Stepwise mutations in a minibinder against a DUF4274 domain-containing protein from Shewanella woodyi

The target is a DUF4274 domain-containing protein from Shewanella woodyi, and the binder is a 63-residue minibinder.

Target sequence: MNQYKFIEMICYELEDHDEAISLVKTLDSSALLYELLDHYNWDDGFGVPIAVANHPCCEVAIAQKLYWLAAADYWYESEEEVNIYNKEHFNFSKLISQRLLAGYYEVGSLSHAEYFSQVQLYKFKKQGFPDVFYQPVVGTKSKQHRQP

Starting binder, the first parent sequence: MKLEVKPRRPNWKLLDARIEFFEKFALVFTRVETPSGEVREYVSFVPLRDGIPIMANRHVRRV

A model of the two together, with the target as the first chain:
């Protein structure tokens, strides 16, 4: 089955979340994960996004894309209480934020850059917003991914 | 302010929707019918910035 059929099934056709999560796990490239996120409707919940974040092919570019698609910055320095309605959003936002801060993911072949105005970039720097959340990710076939 | 609500899947039928607004978020209570005829209910947590939904690629959006 070709890769776009898998994305179509995950994002539009499958009603069973466990089946969709299982199908994410069968994807075998970072490019497929990245493309999937362009189509995923976040109103379907966090099961598929978590599966992407846990996928062996997930890399910094994908994680940064996840961070902003989820609006994970909502929780940055927030004092909002966690409740039954926001707990999944909080848990995912915390997961992706902590992993990005810890350097859990590697830079891979993918690039990713969110658009920010100059005013927003100035505010990020002034408040000490972590670089890993908003600085462009430049993909590469790094020599650290090659065996000598 | 009004938010437009659509089913989570394009082939689901929207039966009912109710929105509760708060300063920094909205809760959207949705009831839908699947193609197989099952009725499902779910609640969406919708983060807002200046009254605007800030999560990408959602079917809950400002009208």
């Amino acid at each position: 089955m070709n890769q776009y059929k898998f994305i179509e099934m995950i994002c539009y056709e499958l009603e069973d979340h466990d089946e969709a999560i299982s199908l994410v796990k069968t994807l075998d490239s970072s490019a497929l994960l990245y493309e999937l996120l362009d189509h995923y409707n976040w109103d379907d919940g966090f099961g598929v996004p978590i599966a992407v974040a846990n996928h062996p092919c997930c890399e910094v570019a994908i994680a940064q894309k996840l961070y902003w698609l989820a609006a994970a910055d909502y929780w940055y320095e927030s004092e909002e209480e966690v409740n039954i309605y926001n707990k999944e959003h909080f848990n995912f936002s915390k997961l992706i934020s902590q992993r990005l801060l810890a350097g859990y993911y590697e830079v891979g072949s993918l690039s990713h850059a969110e658009y920010f105005s100059q005013v927003q970039l100035y505010k990020f720097k002034k408040q000490g917003f972590p670089d890993v959340f908003y600085q462009p990710v430049v993909g590469t076939k790094s020599k650290q991914h090659r065996q000598p | 302010m009004k938010l437009e609500v659509k089913p989570r899947r394009p082939n689901w039928k929207l039966l009912d929707a109710r929105i509760e607004f708060f300063e920094k978020f909205a809760l959207v209570f949705t009831r839908v019918e699947t193609p197989s005829g099952e009725v499902r209910e779910y609640v969406s947590f919708v983060p807002l910035r200046d009254g605007i939904p800030i999560m990408a690629n959602r079917h809950v959006r400002r009208v």

Nothing here was tested in the laboratory: the structures and the effects on binding are all model predictions.

Step 1 is F45Q/A56G. The double mutant is a far poorer predicted binder, so the parent sequence stays. Binder Phe45, on strand 4, lies against the target's Tyr74, Tyr85, Asn86 and His89, while loop residue Ala56 shares a backbone-to-backbone hydrogen bond with target Leu69. The mutant has no reliably modelled placement, so its contacts cannot be read. Polar glutamine probably suits this largely aromatic patch badly, but the pair does not separate the two effects.

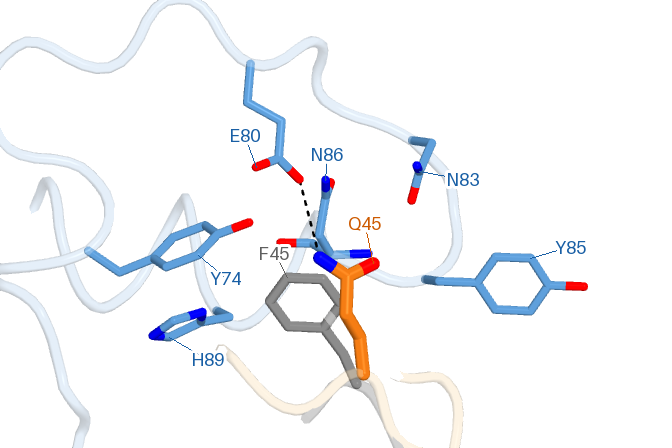
Close-up of F45Q, with the old side chain in gray, the new one in orange and the target's residues, including Tyr74, Tyr85 and His89, in blue. Each close-up shows one of several predicted models, with close polar atoms joined by dashes; the text goes by what most predictions agree on, which may be fewer bonds.

Step 2 is R9K/S44T. Predicted affinity increases, and both mutations enter the parent sequence. In the binder's N-terminal loop, Lys9 keeps arginine's side-chain hydrogen bond to the backbone of target Leu14 and its salt bridge with Asp44, and adds packing against Tyr12. Thr44, on strand 4, stays only loosely near Asp43, as serine did. Elsewhere, binder Arg8 gains a salt bridge with Asp44. Keeping a positive charge beside this acidic residue probably helps, though the pair leaves the credit shared.

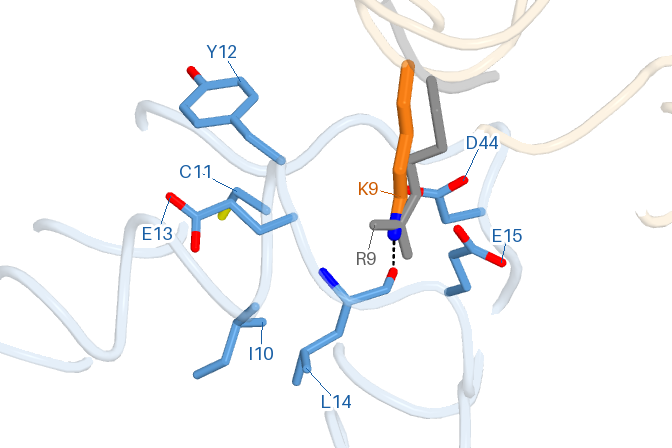
Close-up of R9K near target residues Tyr12, Leu14 and Asp44.

Step 3 is R40K/Y42M, both on strand 4. It comes out behind in the prediction, and the parent sequence is kept. Arg40 had a side-chain hydrogen bond to the backbone of target Glu15, and Tyr42 sat close to His17; neither replacement holds a steady contact. Binder Thr34 and Ser36 also lose their hydrogen bonds to Glu15. Lysine retains the positive charge, so charge alone does not seem to be enough at position 40.

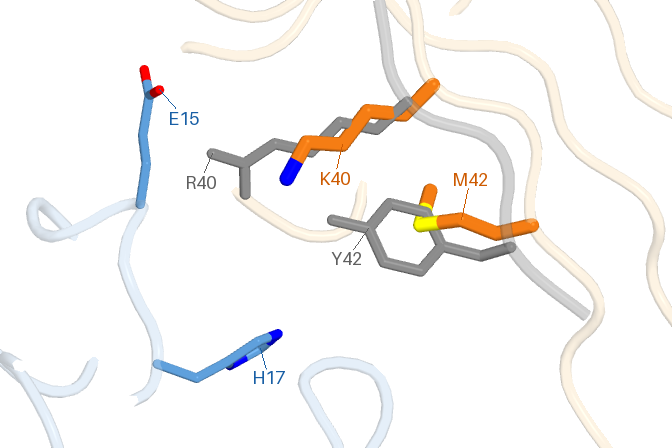
Close-up of R40K and Y42M near target residues Glu15 and His17.

Step 4 is N57L/H59T, in the C-terminal loop. The pair is predicted to be neutral and is not carried forward. Asn57 had a hydrogen bond to target Asp43; Leu57 loses it but packs against Trp42 and Asp43. Thr59 keeps histidine's hydrogen bonds to Asp43, including the backbone one, without its packing. Greasy contact with Trp42 may offset the lost polar contact.

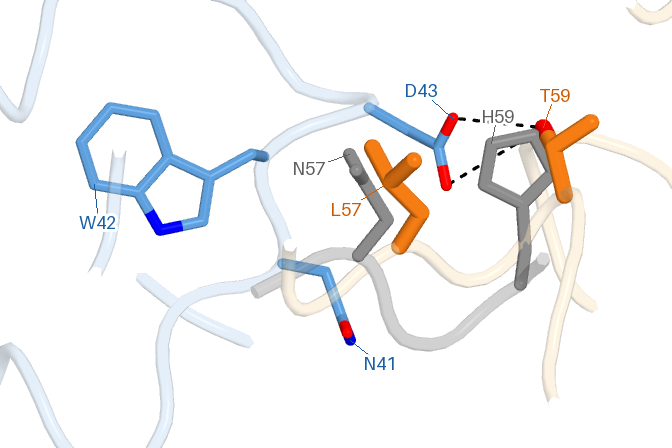
Close-up of N57L and H59T near target residues Asn41, Trp42 and Asp43.

Step 5 is R40N/I54M. The result is a poorer predicted binder, and the parent sequence stands. Asn40, like lysine before it, makes no steady contact where arginine reached the backbone of target Glu15. In the loop after strand 4, Ile54 packed against Ala71, whereas Met54 only grazes Trp68, Leu69 and Ala71. Asparagine is shorter and uncharged, which may leave it out of reach, but the methionine could share the blame.

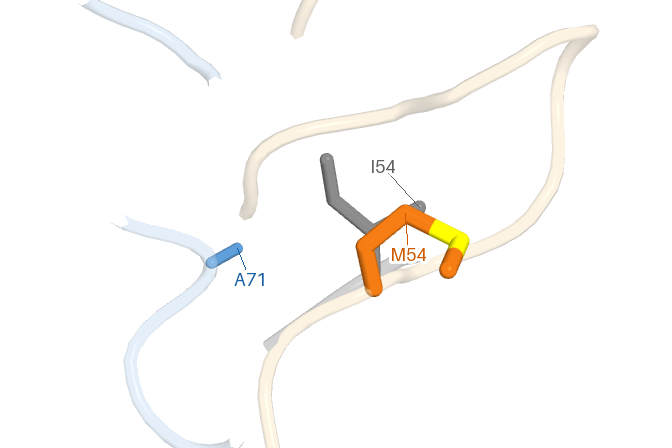
Close-up of I54M near target residue Ala71.

Step 6 is F25Y/H59S. This pair is a better predicted binder and joins the parent sequence. On strand 3, Tyr25 remains at the edge of the contact, near the target's Tyr74 and Glu80 and now Asn83. Ser59 gives up histidine's packing on Asp43 but has hydrogen bonds to both Asn41 and Asp43, and keeps the backbone hydrogen bond to Asp43. A small polar side chain plausibly suits these two polar neighbors, although Tyr25 may contribute too.

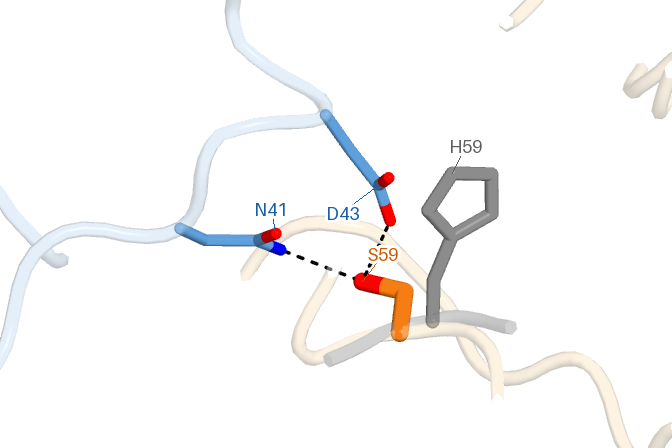
Close-up of H59S near target residues Asn41 and Asp43.

Step 7 is K9R/E23P. Predicted affinity decreases, so Lys9 and Glu23 remain. Arg9 preserves the hydrogen bond to the backbone of target Leu14 and the salt bridge with Asp44, but exchanges packing on Tyr12 for packing on Glu15. Position 23, in a loop, has no steady target contact with either residue. The lost Tyr12 packing may matter; equally, proline may strain the loop, and the contacts do not decide between them.

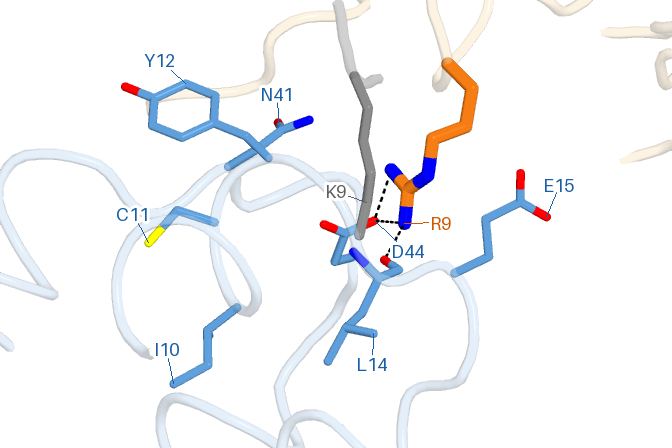
Close-up of K9R near target residues Tyr12, Leu14, Glu15 and Asp44.

Step 8 is S59H/V60P. It is predicted to be strongly deleterious, and the parent sequence is unchanged. His59 loses serine's hydrogen bonds to target Asn41 and Asp43 and only skims Tyr40 and Asn41. Pro60, on strand 5, shifts from the edge of Asp43 to the edge of Asn41, and binder Ala56 loses its contacts with Trp42. Histidine did hydrogen-bond here in the starting design, so the backbone-restricting proline may be the larger disturbance.

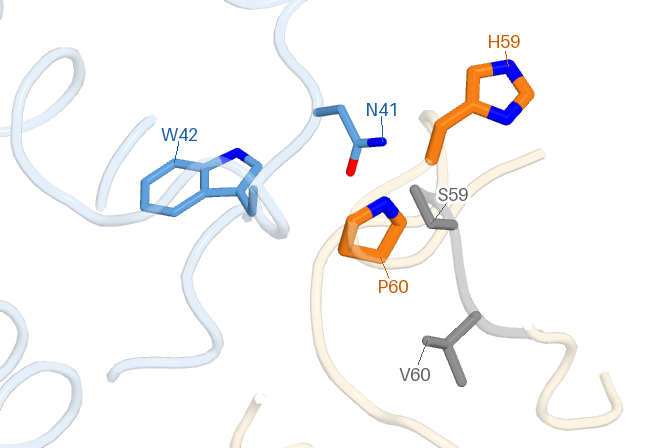
Close-up of S59H and V60P, with the old binder laid onto the new pose, near target residues Asn41 and Trp42.

Step 9 is P10V/S36R. The prediction shows no real change, and neither mutation is kept. Pro10 packed against target Tyr12, and Ser36 made hydrogen bonds to Glu15, one of them from its backbone; both replacements lose steady contact. Elsewhere, binder Pro47, Met55 and Asn57 gain packing on Ala71, His89 and Trp42 respectively. Those gains may balance the losses, but the contacts alone would not have foretold a neutral result.

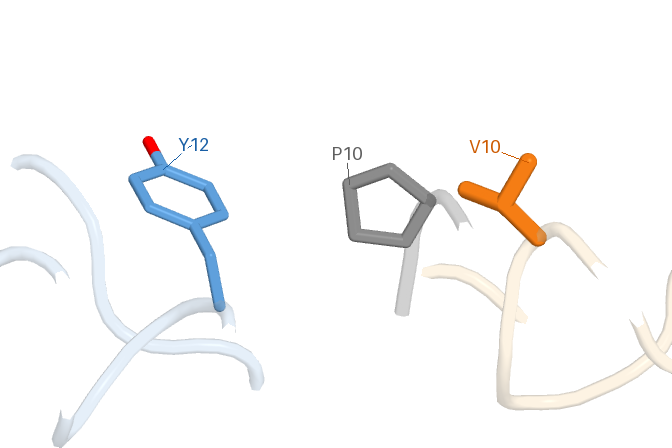
Close-up of P10V near target residue Tyr12.

Step 10 is M55F/N57S. The mutant comes out behind in the prediction, and the parent sequence holds. Phe55 keeps methionine's packing on the target's Trp42, Phe46 and Ala70 and adds His89. Ser57 retains the hydrogen bond to Asp43 but not the packing. These local contacts look nearly as good as before, so they do not explain the drop; a stiffer aromatic ring may simply fit this pocket less well.

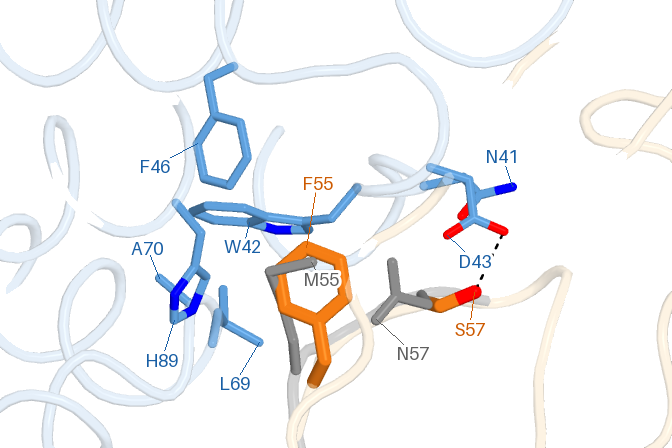
Close-up of M55F and N57S near target residues Trp42, Asp43, Phe46, Ala70 and His89.

Step 11 is P35S/F45Y. Predicted affinity decreases sharply, and both changes are dropped. Tyr45 still packs against the target's Tyr85, Asn86 and His89 but loses Tyr74. Ser35, in a loop, stays loosely near Glu15, just as proline did. The added hydroxyl may be unwelcome in the aromatic patch around position 45, though P35S is not tested apart from it.

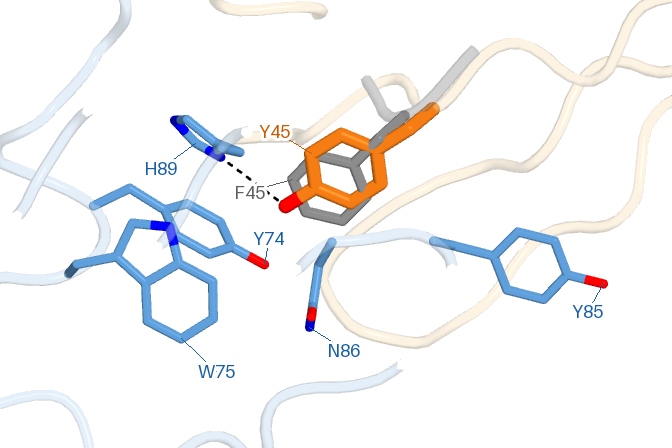
Close-up of F45Y near target residues Tyr74, Tyr85, Asn86 and His89.

Step 12 is T30S/I52R. The pair is predicted to be beneficial, and the parent sequence takes up both. Position 30 is on strand 3 and position 52 in a loop; neither has a steady target contact before or after. Binder Arg8 regains its salt bridge with target Asp44, while Arg58 loses a hydrogen bond to the backbone of Asp38. The contacts do not explain the gain, and any influence is probably indirect.

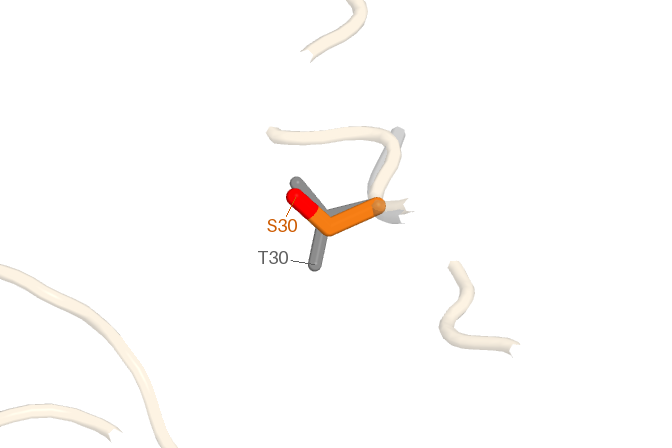
Close-up of T30S, where no target residue is close enough to be drawn.

Step 13 is L27I/S59W. This is a poorer predicted binder, so Leu27 and Ser59 stay. Ile27, on strand 3, still packs against target Tyr85. Trp59 packs against Asn41 and keeps the backbone hydrogen bond to Asp43, but serine's other hydrogen bonds to Asn41 and Asp43 are gone. Replacing a small polar group with a bulky aromatic one is the likelier cause.

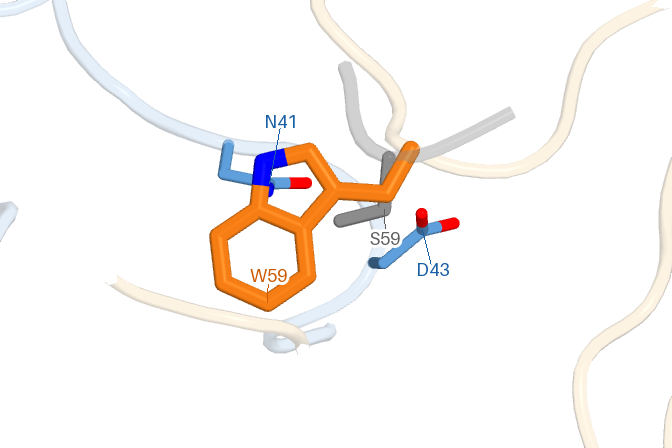
Close-up of S59W near target residues Asn41 and Asp43.

Step 14 is R8K/Y25E. It is predicted to be deleterious, and the parent sequence remains. Lys8 keeps every contact arginine had: hydrogen bonds with Asn41 and Asp43, packing on Asp43 and the salt bridge with Asp44. Glu25, by contrast, sits near the target's Glu80. Repulsion between like charges is the plainest explanation, though R8K is not cleared by this pair.

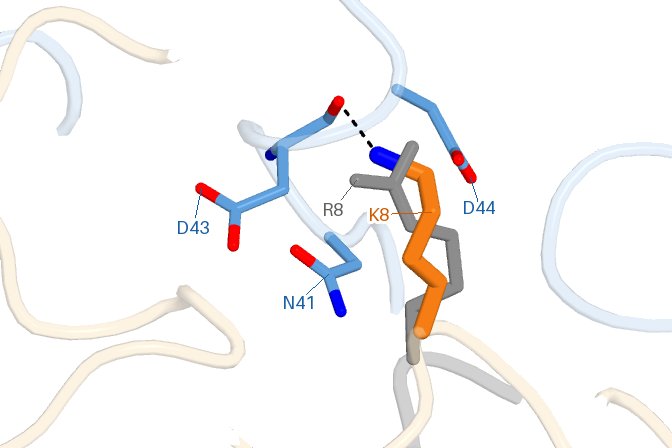
Close-up of R8K near target residues Asn41, Asp43 and Asp44.

Step 15 is W12F/R58K. Predicted affinity decreases, and neither mutation is adopted. Phe12 still packs against target Glu15. Lys58 keeps its packing on Tyr40 and Asn41 and its backbone hydrogen bond to Asn41, but its side chain now hydrogen-bonds to the backbone of Asp38 and His39 instead of Leu37 and Tyr40. Lysine's smaller polar group may serve this stretch less well, but the contact changes are modest and explain the result only in part.

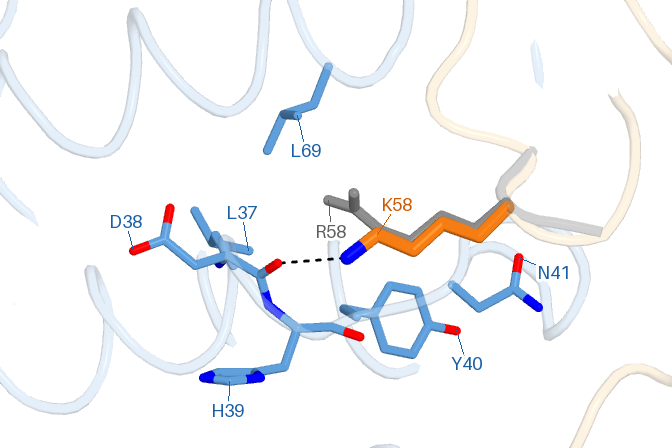
Close-up of R58K near target residues Leu37, Asp38, His39, Tyr40 and Asn41.

Step 16 is Y25K/R58V. The mutant is a far poorer predicted binder, and the parent sequence is retained. Lys25 gains a salt bridge with target Glu80 and packs against Tyr74 and Glu80. Val58, however, loses arginine's hydrogen bonds and only brushes Asn41, Trp42 and Asp43. Valine's side chain cannot hydrogen-bond, and that loss probably outweighs the new salt bridge.

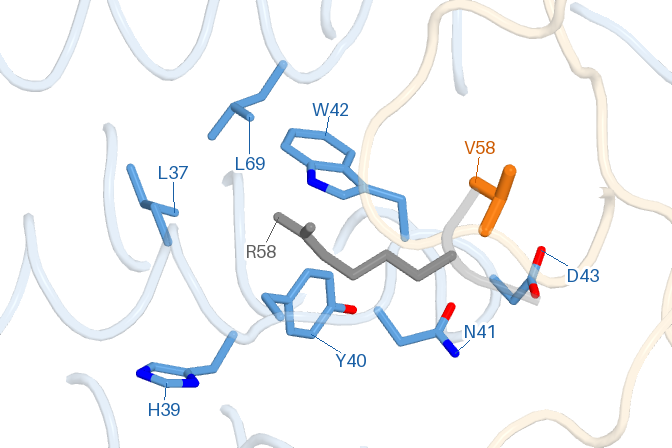
Close-up of R58V near target residues Leu37, Tyr40, Asn41, Trp42 and Asp43.

Step 17 is R8G/K9I. The pair comes out far behind in the prediction and is rejected. Gly8 keeps only the backbone hydrogen bond to target Asn41. Ile9 packs against Tyr12 and Asp44 but loses the salt bridge with Asp44 and the hydrogen bond to the backbone of Leu14. Removing two positive charges beside Asp43 and Asp44 likely accounts for much of the drop.

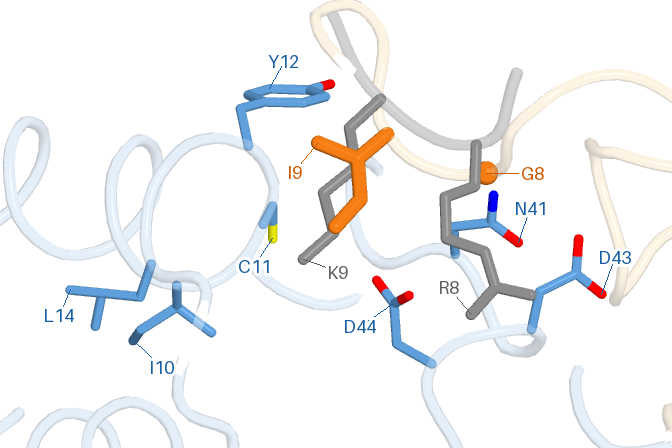
Close-up of R8G and K9I near target residues Tyr12, Leu14, Asn41, Asp43 and Asp44.

The best design overall is the parent sequence from step 12, carrying R9K/S44T, F25Y/H59S and T30S/I52R. It is a far better predicted binder than the starting design, with a confidently modelled interface.

Final binder sequence: MKLEVKPRKPNWKLLDARIEFFEKYALVFSRVETPSGEVREYVTFVPLRDGRPIMANRSVRRV

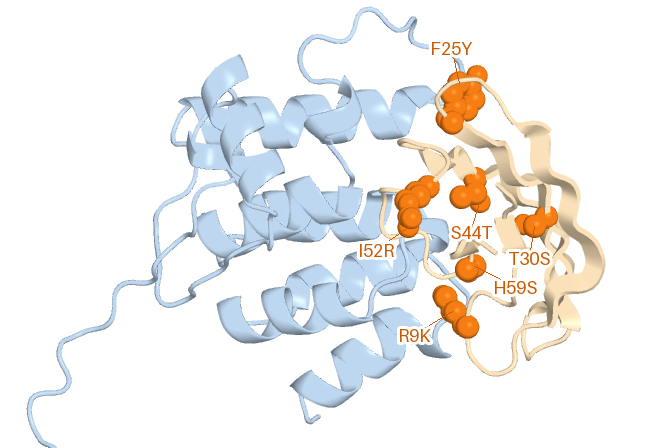
The whole final complex, with the target in pale blue, the binder in pale orange and the side chains that differ from the start as orange spheres.

Taken together, the predictions favor a binder that meets this target with several kinds of side chain. Positions 8 and 9 want positive charge facing Asp43 and Asp44: losing both charges together is costly, and lysine is favored at 9, with some doubt because its swaps came in pairs. Position 45 wants phenylalanine among Tyr74, Tyr85, Asn86 and His89; glutamine and even tyrosine appear in pairs that fare far worse. Position 40 favors arginine, since lysine and asparagine both lose Glu15. Position 58 also favors arginine along the Leu37 to Asn41 stretch, with lysine behind it and valine, in its pair, much further behind.

Position 59 seems to want a small polar residue near Asn41 and Asp43. Serine is in the best design, threonine came in a neutral pair, and histidine and tryptophan came in pairs that lost ground. At position 55, methionine is preferred to phenylalanine, though only in a paired test. Position 25 accepts tyrosine at the rim; glutamate there risks repulsion from Glu80, and a lysine salt bridge did not rescue its pair. Proline at 23 or 60 is best avoided until tested alone. Positions 10, 36 and 57 look more tolerant, as changes there were neutral in some pairs, although N57S fell in a poorer one. The gain from T30S/I52R is a reminder that positions without target contacts can still matter to the prediction, for reasons the contacts do not show.